# A minibinder against a family 25 glycoside hydrolase

A phenylalanine on one strand of the target lay where a helix, a loop and a strand of the starting binder converged. The target was a glycoside hydrolase family 25 protein from Chitinophagaceae, possibly a single domain of it, and the binder was an 88-residue miniprotein. Every structure and binding outcome here came from computation, not experiment.

Target sequence: MDLLPGDLAPVLDVETYTGNDIDAFLNEIEVWLKLVEAHYGIKPVLYSNAAFYNQYLHDRFSDYPLWVAHYQNRDKPRVDREWQFWQHSETGRVNGIRGKVDFNVFNGDSASFEALRIPLKNR

Starting binder: MAEISEEELRELFRAFRASSDEELEDLRRRFPGALVMVQARVDGGDVLLMARADDDPDPRPVAFRFDRRPADALSPRLRVHLFRRILD

Modelled complex:
């Protein structure tokens, strides 16, 4: 994984778990998040659906930027924290673009979005 | 070569900005001034297009190429979504 300045911070997709040791799974996620942050100098983004995040991720990972999927025409995603990205739909349509599209909302302005992009290494 | 050209990206961006899709219009109304993002499939993969929800007379297009890969060996079942800048 070799991202460059201007790319978005890496996004870790964590939506399911089917094993028998949730704590080991969460420890593995934590190690990955810390190593990637050390490498790029910014926190990675955590992607999940609202139910899985609330059940398994919130207690340990509420300090990471959140990209939450929650599709049912609601005023906001059902998480008990501030979110950065909301995947509102995966069945959107735009005239002039072929096929279905995902619609997402970023919870912030352009300056706060730039803070989630890989920074230039200046001295 | 399966690369989308900058001109094709700008055409997609113009279509996104000009769209009157009911869901998109609803998001623009509920989140004035926010950044609305569309992930679309094009030749050679997916792109993420980003524009302000409000009426910006001179918007600068921002676009990323989406890629998905397995995480490092420490997280063999996890996937990483990468958004590499292609326009801004």

That phenylalanine was target F103. Binder strand 1 paired with the target backbone from D102 to F106, while binder strand 4 ran along target L8 to D13. All mutations were in the binder, and each variant was compared with its parent, the best design up to that point.

## The strand 4 edge and the flanking loops

A15N with H81R left the predicted hold on the target about as it was. On strand 4, R81 kept the backbone pairing with target V11, replaced the histidine's hydrogen bond to target D13 with a salt bridge, and reached target Y47. In helix 1, N15 traded packing on target G96 for a hydrogen bond to the target N95 backbone. These plausible polar contacts brought no net gain, and the starting design remained the parent.

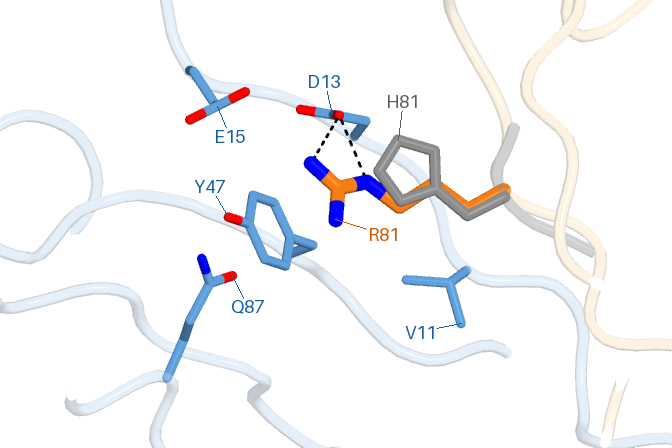
H81R near target V11, D13 and Y47, with the old side chain in gray, the new one in orange and target residues in blue. The close-ups each come from a single predicted structure, whose polar contacts are dashed; the text follows the consensus of the predictions, so the two can differ.

Under F31Q and V80A, the computed affinity fell sharply. Binder F31, in the loop after helix 2, had packed on target W86 and V105, whereas glutamine made a hydrogen bond to the target D75 backbone. On strand 4, A80 lost the valine's contact with target W32, and the pose shifted. Stripping two hydrophobic contacts was the likely cause, though their shares could not be separated.

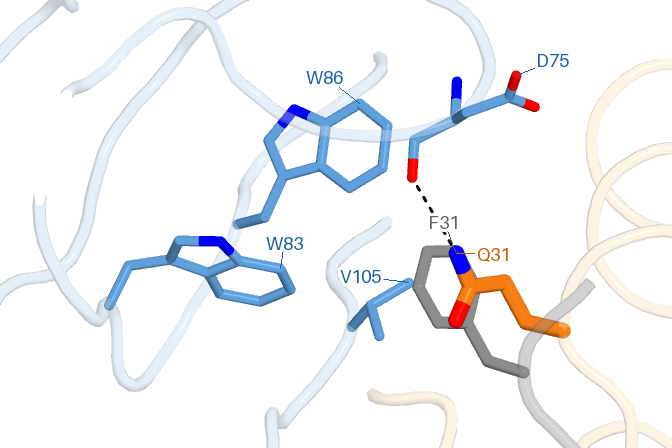
F31Q with target D75, W83, W86 and V105.

With V36Y and S75N in place, the binder was predicted to match the parent. Both original residues had only grazed the target. Y36, on strand 1, now packed on target V105, and loop residue N75 formed a hydrogen bond to target E28. Binder helix 2 lost some contact with target F103 and H88, which may have offset these additions, and neither mutation was kept.

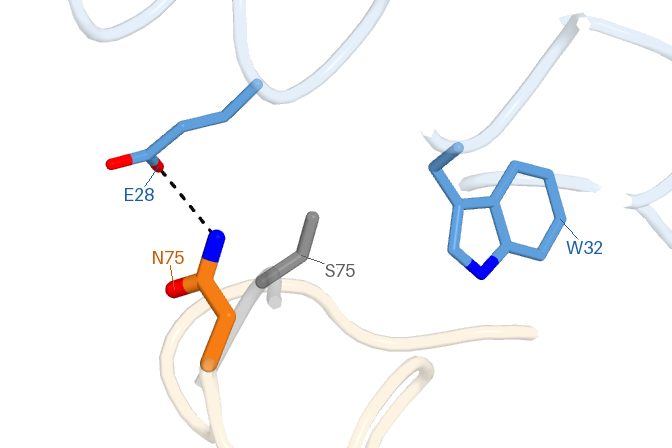
S75N beside target E28 and W32.

Swapping in D21N and F31L gave an equally good binder in the model, so the parent stood. Loop residue 21 exchanged packing on target R93 and F103 for a hydrogen bond to the R93 backbone. Unlike the earlier glutamine, L31 preserved the packing on target W86 and V105, suggesting that a hydrophobic side chain could serve here without being aromatic.

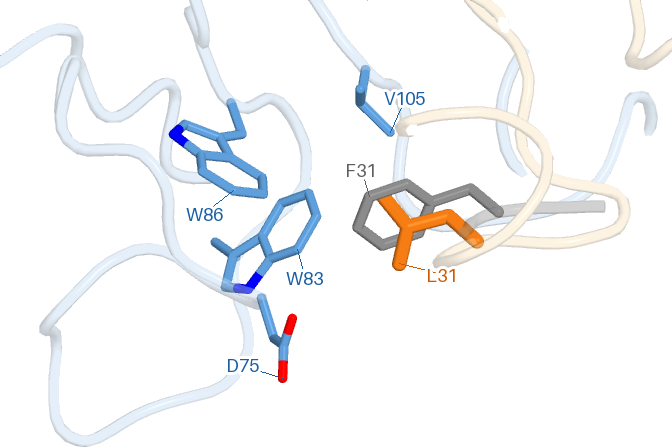
F31L with target W83, W86 and V105.

## The binder's sheet and its ends

Introduced together, L48I and F64N were a setback for predicted binding. Binder L48, on strand 2, had only brushed target W67, and isoleucine made no steady contact. On strand 3, F64 had packed against target D7, F113 and R117, all of which the small, polar asparagine gave up. Losing that ring seemed the likelier cause.

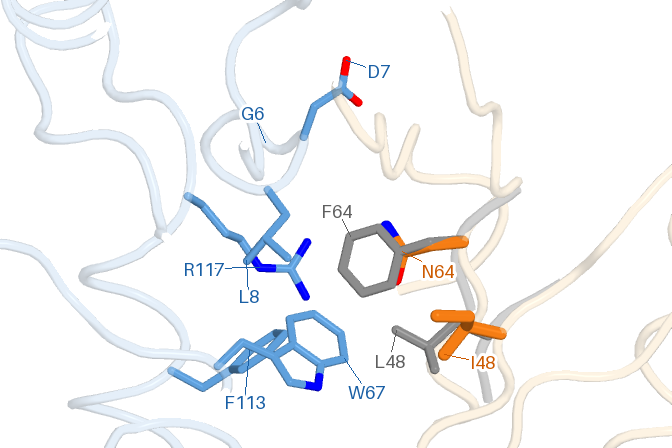
F64N and L48I near target D7, W67, F113 and R117.

L49V with D88E left the modelled hold essentially unchanged, and neither was retained. Strand 2 residue 49 went from marginal contact with target I97 to no steady contact. At the binder's C-terminus, the salt bridge from D88 to target R117 gave way to a backbone hydrogen bond, so that bridge appeared dispensable.

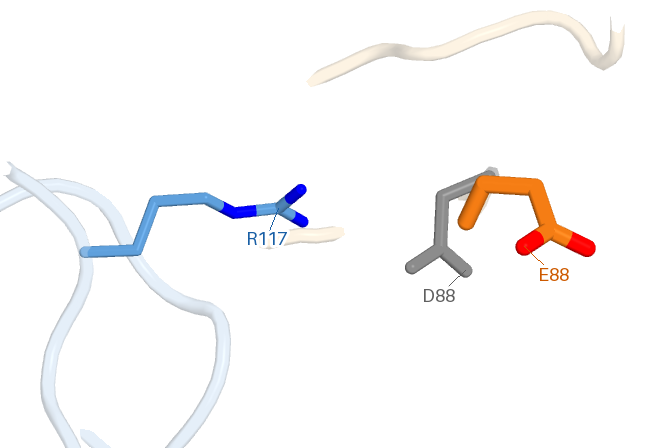
D88E beside target R117.

Under S19N and F83E, the predicted affinity moved downward. Loop residue 19 lost only faint contacts around target V94. Binder F83, however, had paired with the target L8 backbone and packed on target L8, V11 and W67. The pose shifted, and E83 lay against target L35 instead. A carboxylate was probably a poor fit for the hydrophobic patch that the ring had covered.

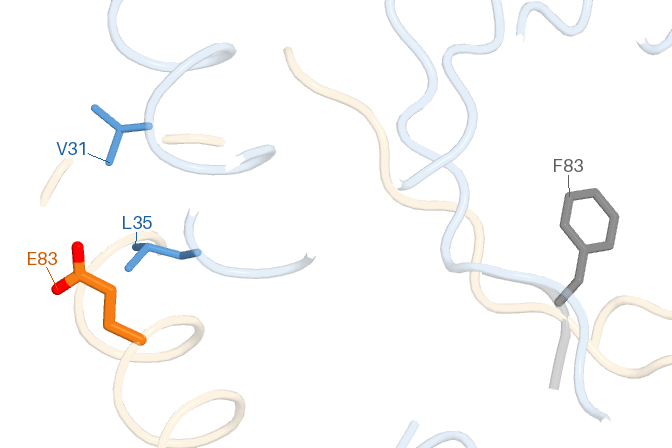
F83E near target V31 and L35, with the old binder laid onto the new pose.

With R30E, A40Y, P76L and L82H, the binder was computed to perform on a par with the parent, which stayed. In helix 2, E30 gave up hydrogen bonds to target R74 and H88 and sat near the like charge of target D75. Y40 and L76, replacing residues with little contact, packed on target V101 and on target F25 and E28, respectively. H82 kept target L3 but lost M1. Gains and losses may have cancelled.

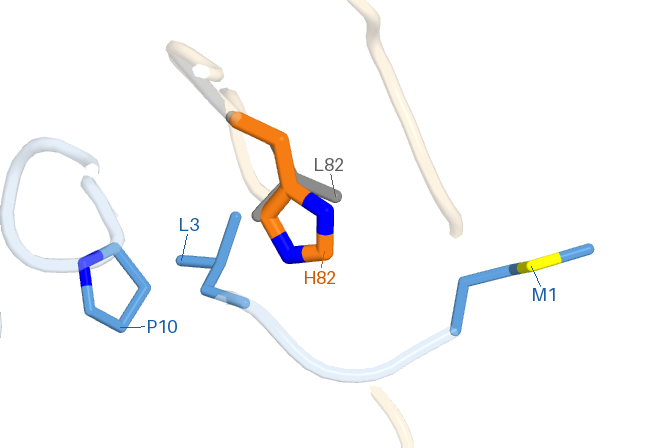
L82H with target M1, L3 and P10.

## Strand 1 and the neighboring strands

Swapping in V38G and A40L produced a stronger predicted binder, which became the parent. On strand 1, glycine surrendered the valine's packing on target V101 and F103, while L40 reached target I97 and V101, which alanine had scarcely met. Binder F16 also came to rest on target F103. Moving bulk along the strand may have let this hydrophobic region fit more closely, but neither mutation was tested alone.

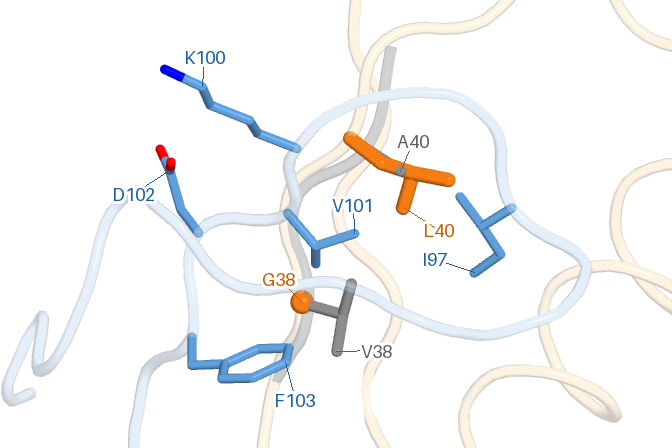
V38G and A40L with target I97, V101, D102 and F103.

L35F with H81R was an improvement for computed binding, and both were carried forward. On strand 1, F35 kept the backbone pairing and packing with target F106, and its other contacts moved from target D109 and F113 to D109 and S110. R81 again formed a salt bridge to target D13 and packed on Y47. The earlier neutral result with H81R pointed toward F35, although the parent and partner mutation had differed then.

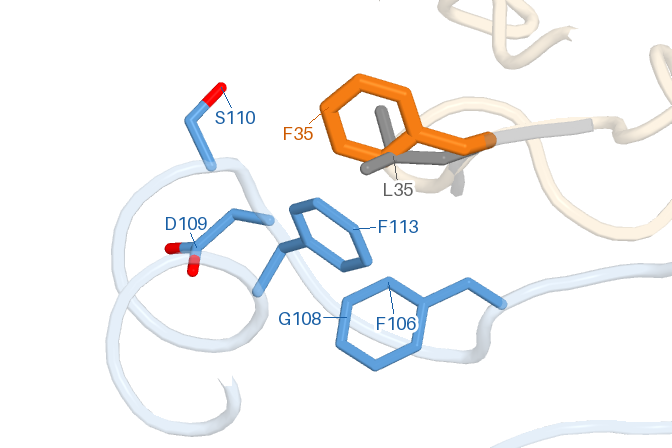
L35F with target F106, D109, S110 and F113.

L48D with M50A left the predicted hold far looser. Binder M50 had extended from strand 2 onto target F106 and F113, and alanine was too short to reach them. D48 made no steady target contact and put a charge in place of a leucine, which may have disturbed the binder's own packing as well.

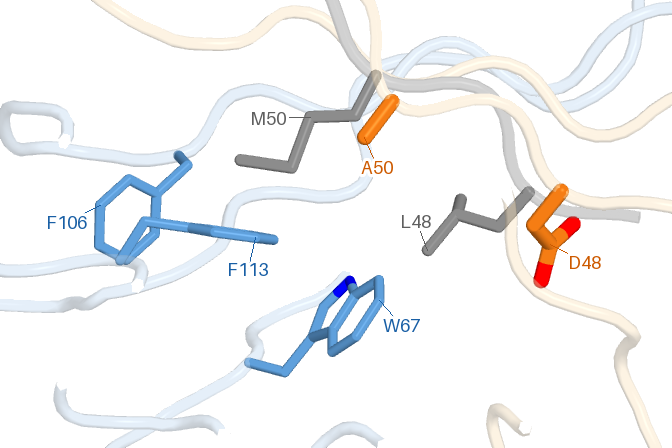
M50A and L48D near target W67, F106 and F113.

Under L24Y, Q39D, R77I and R81V, the expected affinity dropped steeply. Y24 still packed on target F103, but D39 brought a negative charge beside target D102. Loop residue I77 lost the arginine's salt bridge to target E28, and V81 kept only its backbone pairing, losing the salt bridge to target D13. Three of the mutations thus made the binder less complementary to acidic target residues, a plausible shared cause.

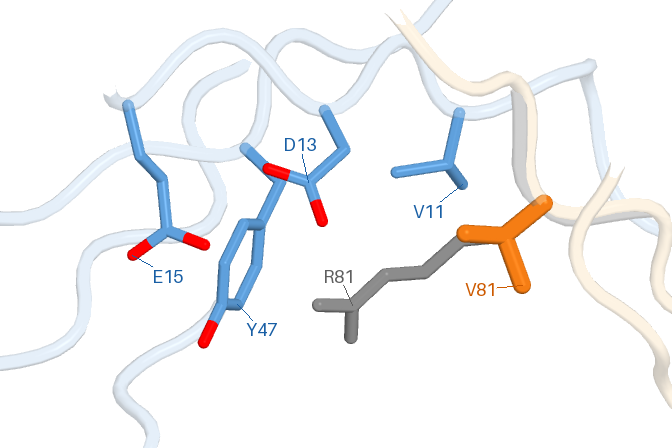
R81V with target V11, D13 and Y47.

## Helix 1 and the loops

With F16Y and A71K in place, the binder underperformed the parent in the prediction. Y16, in helix 1, retained target F103 and added V94, whereas loop residue K71 lost the alanine's packing on target W32. That loss, or an added hydroxyl among hydrophobic residues, could have accounted for the decline.

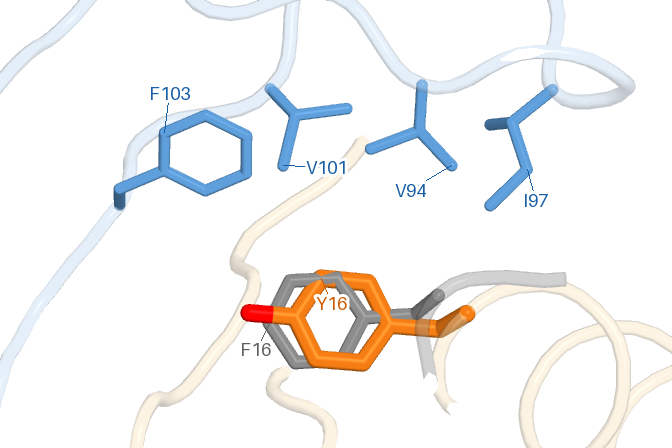
F16Y with target V94, I97 and F103.

Swapping in F16W and G38Q yielded a much weaker modelled binder. W16 packed on target V94 but no longer on F103, and binder D21 also lost target F103. Q38, like glycine, hardly engaged target V101 and D102. Two larger side chains may have crowded this region, although the contacts did not show that directly.

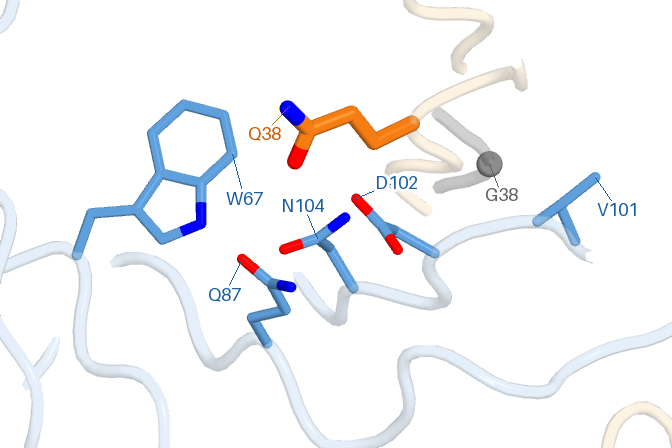
G38Q near target V101, D102 and N104.

Introduced as a set, F16V, A34W, L40W and A71W were a major setback for predicted binding. V16 left target F103 for V94, and W71 lost target W32. Loop residue W34 packed broadly from target F106 to F113, where alanine had made little contact, and W40 covered target I97 and V101. The extra aromatic contact evidently did not compensate for the losses or for possible crowding.

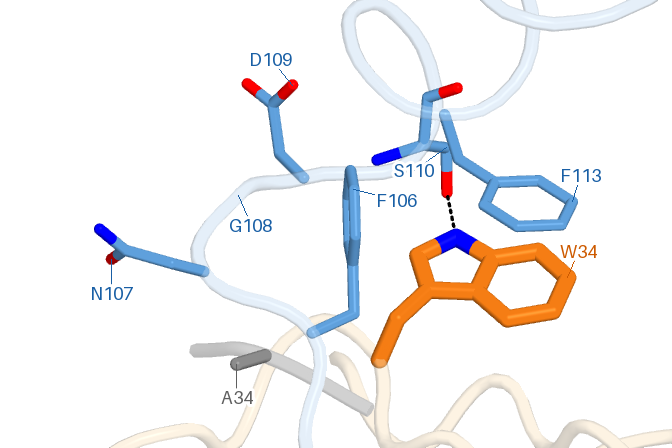
A34W with target F106, D109, S110 and F113.

A15N, R30K, A34G and R77D tightened the predicted hold, and this variant became the parent. D77 gave up the salt bridge to target E28 but formed hydrogen bonds to target T16 and T18, whose hydroxyls suit a carboxylate, and packed on target Y17 and F25. K30 lost target H88 but gained a salt bridge to target D75 and a hydrogen bond to N73. N15 moved from target I97 to bond with the G96 backbone, while G34 remained peripheral. The new polar contacts probably helped, but none was isolated.

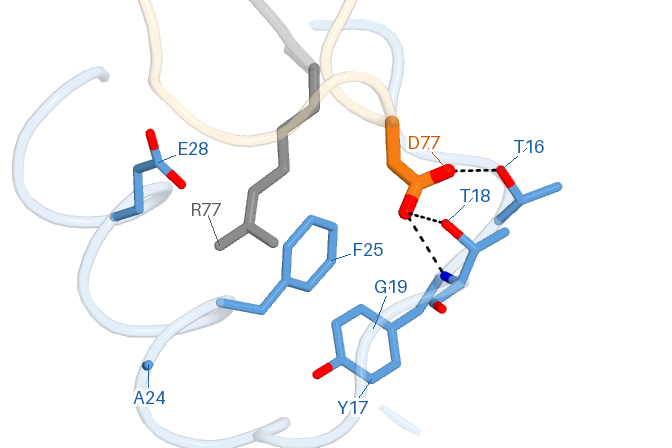
R77D with target T16, Y17, T18, F25 and E28.

## Strand 4 and the loop leading into it

Under R81E and R85Y, the computed affinity plunged. E81 kept its backbone pairing but faced target D13 with a like charge and lost target Y47. Y85 retained a backbone hydrogen bond to target D7, lost packing on G6, and removed a positive charge near target R117. Turning the D13 salt bridge into a repulsion was the most evident explanation.

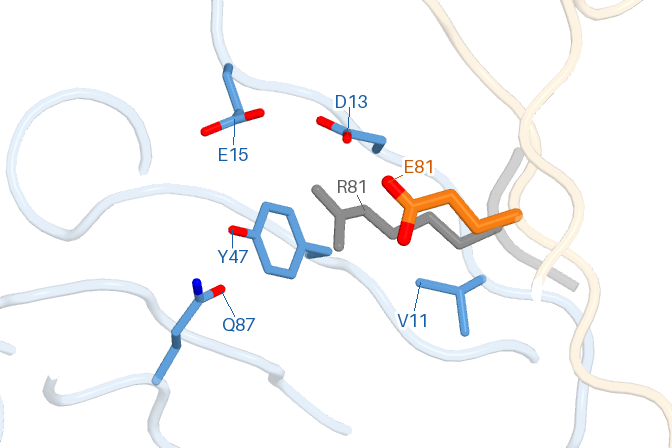
R81E with target V11, D13, E15 and Y47.

With G34E and S75D, the binder was predicted to fall short of the parent. E34 added packing on target F106 and N107. D75 kept the serine's contacts with target F25 and E28 but placed a negative charge beside that glutamate. Uncharged asparagine had been tolerated here earlier, so repulsion was a reasonable suspect.

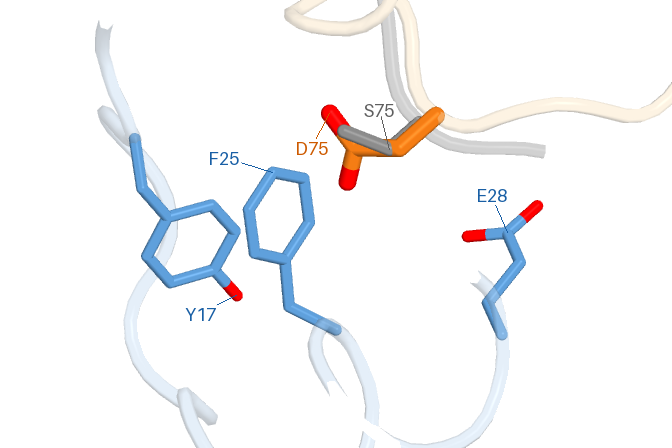
S75D with target Y17, F25 and E28.

Swapping in M37T, F64H, A73H and R81K gave a far weaker predicted binder. On strand 1, T37 hydrogen-bonded to target N104 but lost the methionine's packing on target W67, F85 and F106. H64 left target F113 and R117 for G6 and L8, and H73 made less contact with target E28 than alanine had. K81 preserved the salt bridge to target D13, though not the hydrogen bond to Y47, so the lost hydrophobic packing was the more likely cause.

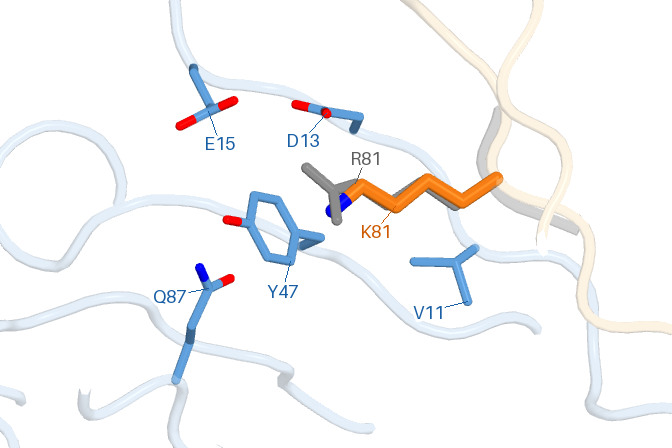
R81K with target V11, D13 and Y47.

## What the predictions favor at this site

The best design carried A15N, R30K, A34G, L35F, V38G, A40L, R77D and H81R. It was predicted to bind far better than the starting design, with a confidently modelled interface.

Final binder: MAEISEEELRELFRNFRASSDEELEDLRRKFPGGFVMGQLRVDGGDVLLMARADDDPDPRPVAFRFDRRPADALSPDLRVRLFRRILD

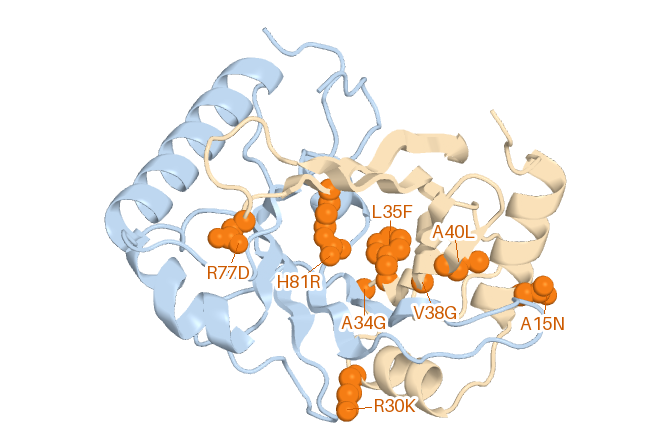
The final complex, with the target in pale blue, the binder in pale orange and side chains that differ from the start as orange spheres.

The predictions favored two paired binder strands, 1 and 4, supported by hydrophobic side chains. Binder M37, M50, F64 and F83 covered target W67, F85, F106 and F113, with F35 also on target F106. Position 31 suited phenylalanine or leucine against target W86 and V105. Around target I97 and F103, the preferred combination was binder F16, G38 and L40.

At the polar margins, the models favored arginine at binder position 81 facing target D13, lysine at 30 facing target D75, and aspartate at 77 beside target T16 and T18. They disfavored variants that shortened the hydrophobic anchors or made them polar, replaced binder F16, or lost contact with target W32. Most variants that added acids near target D13, E28 or D102 also fared worse, and extra bulk was no guarantee of gain. Because mutations always came in groups, these position-level preferences remained inferences.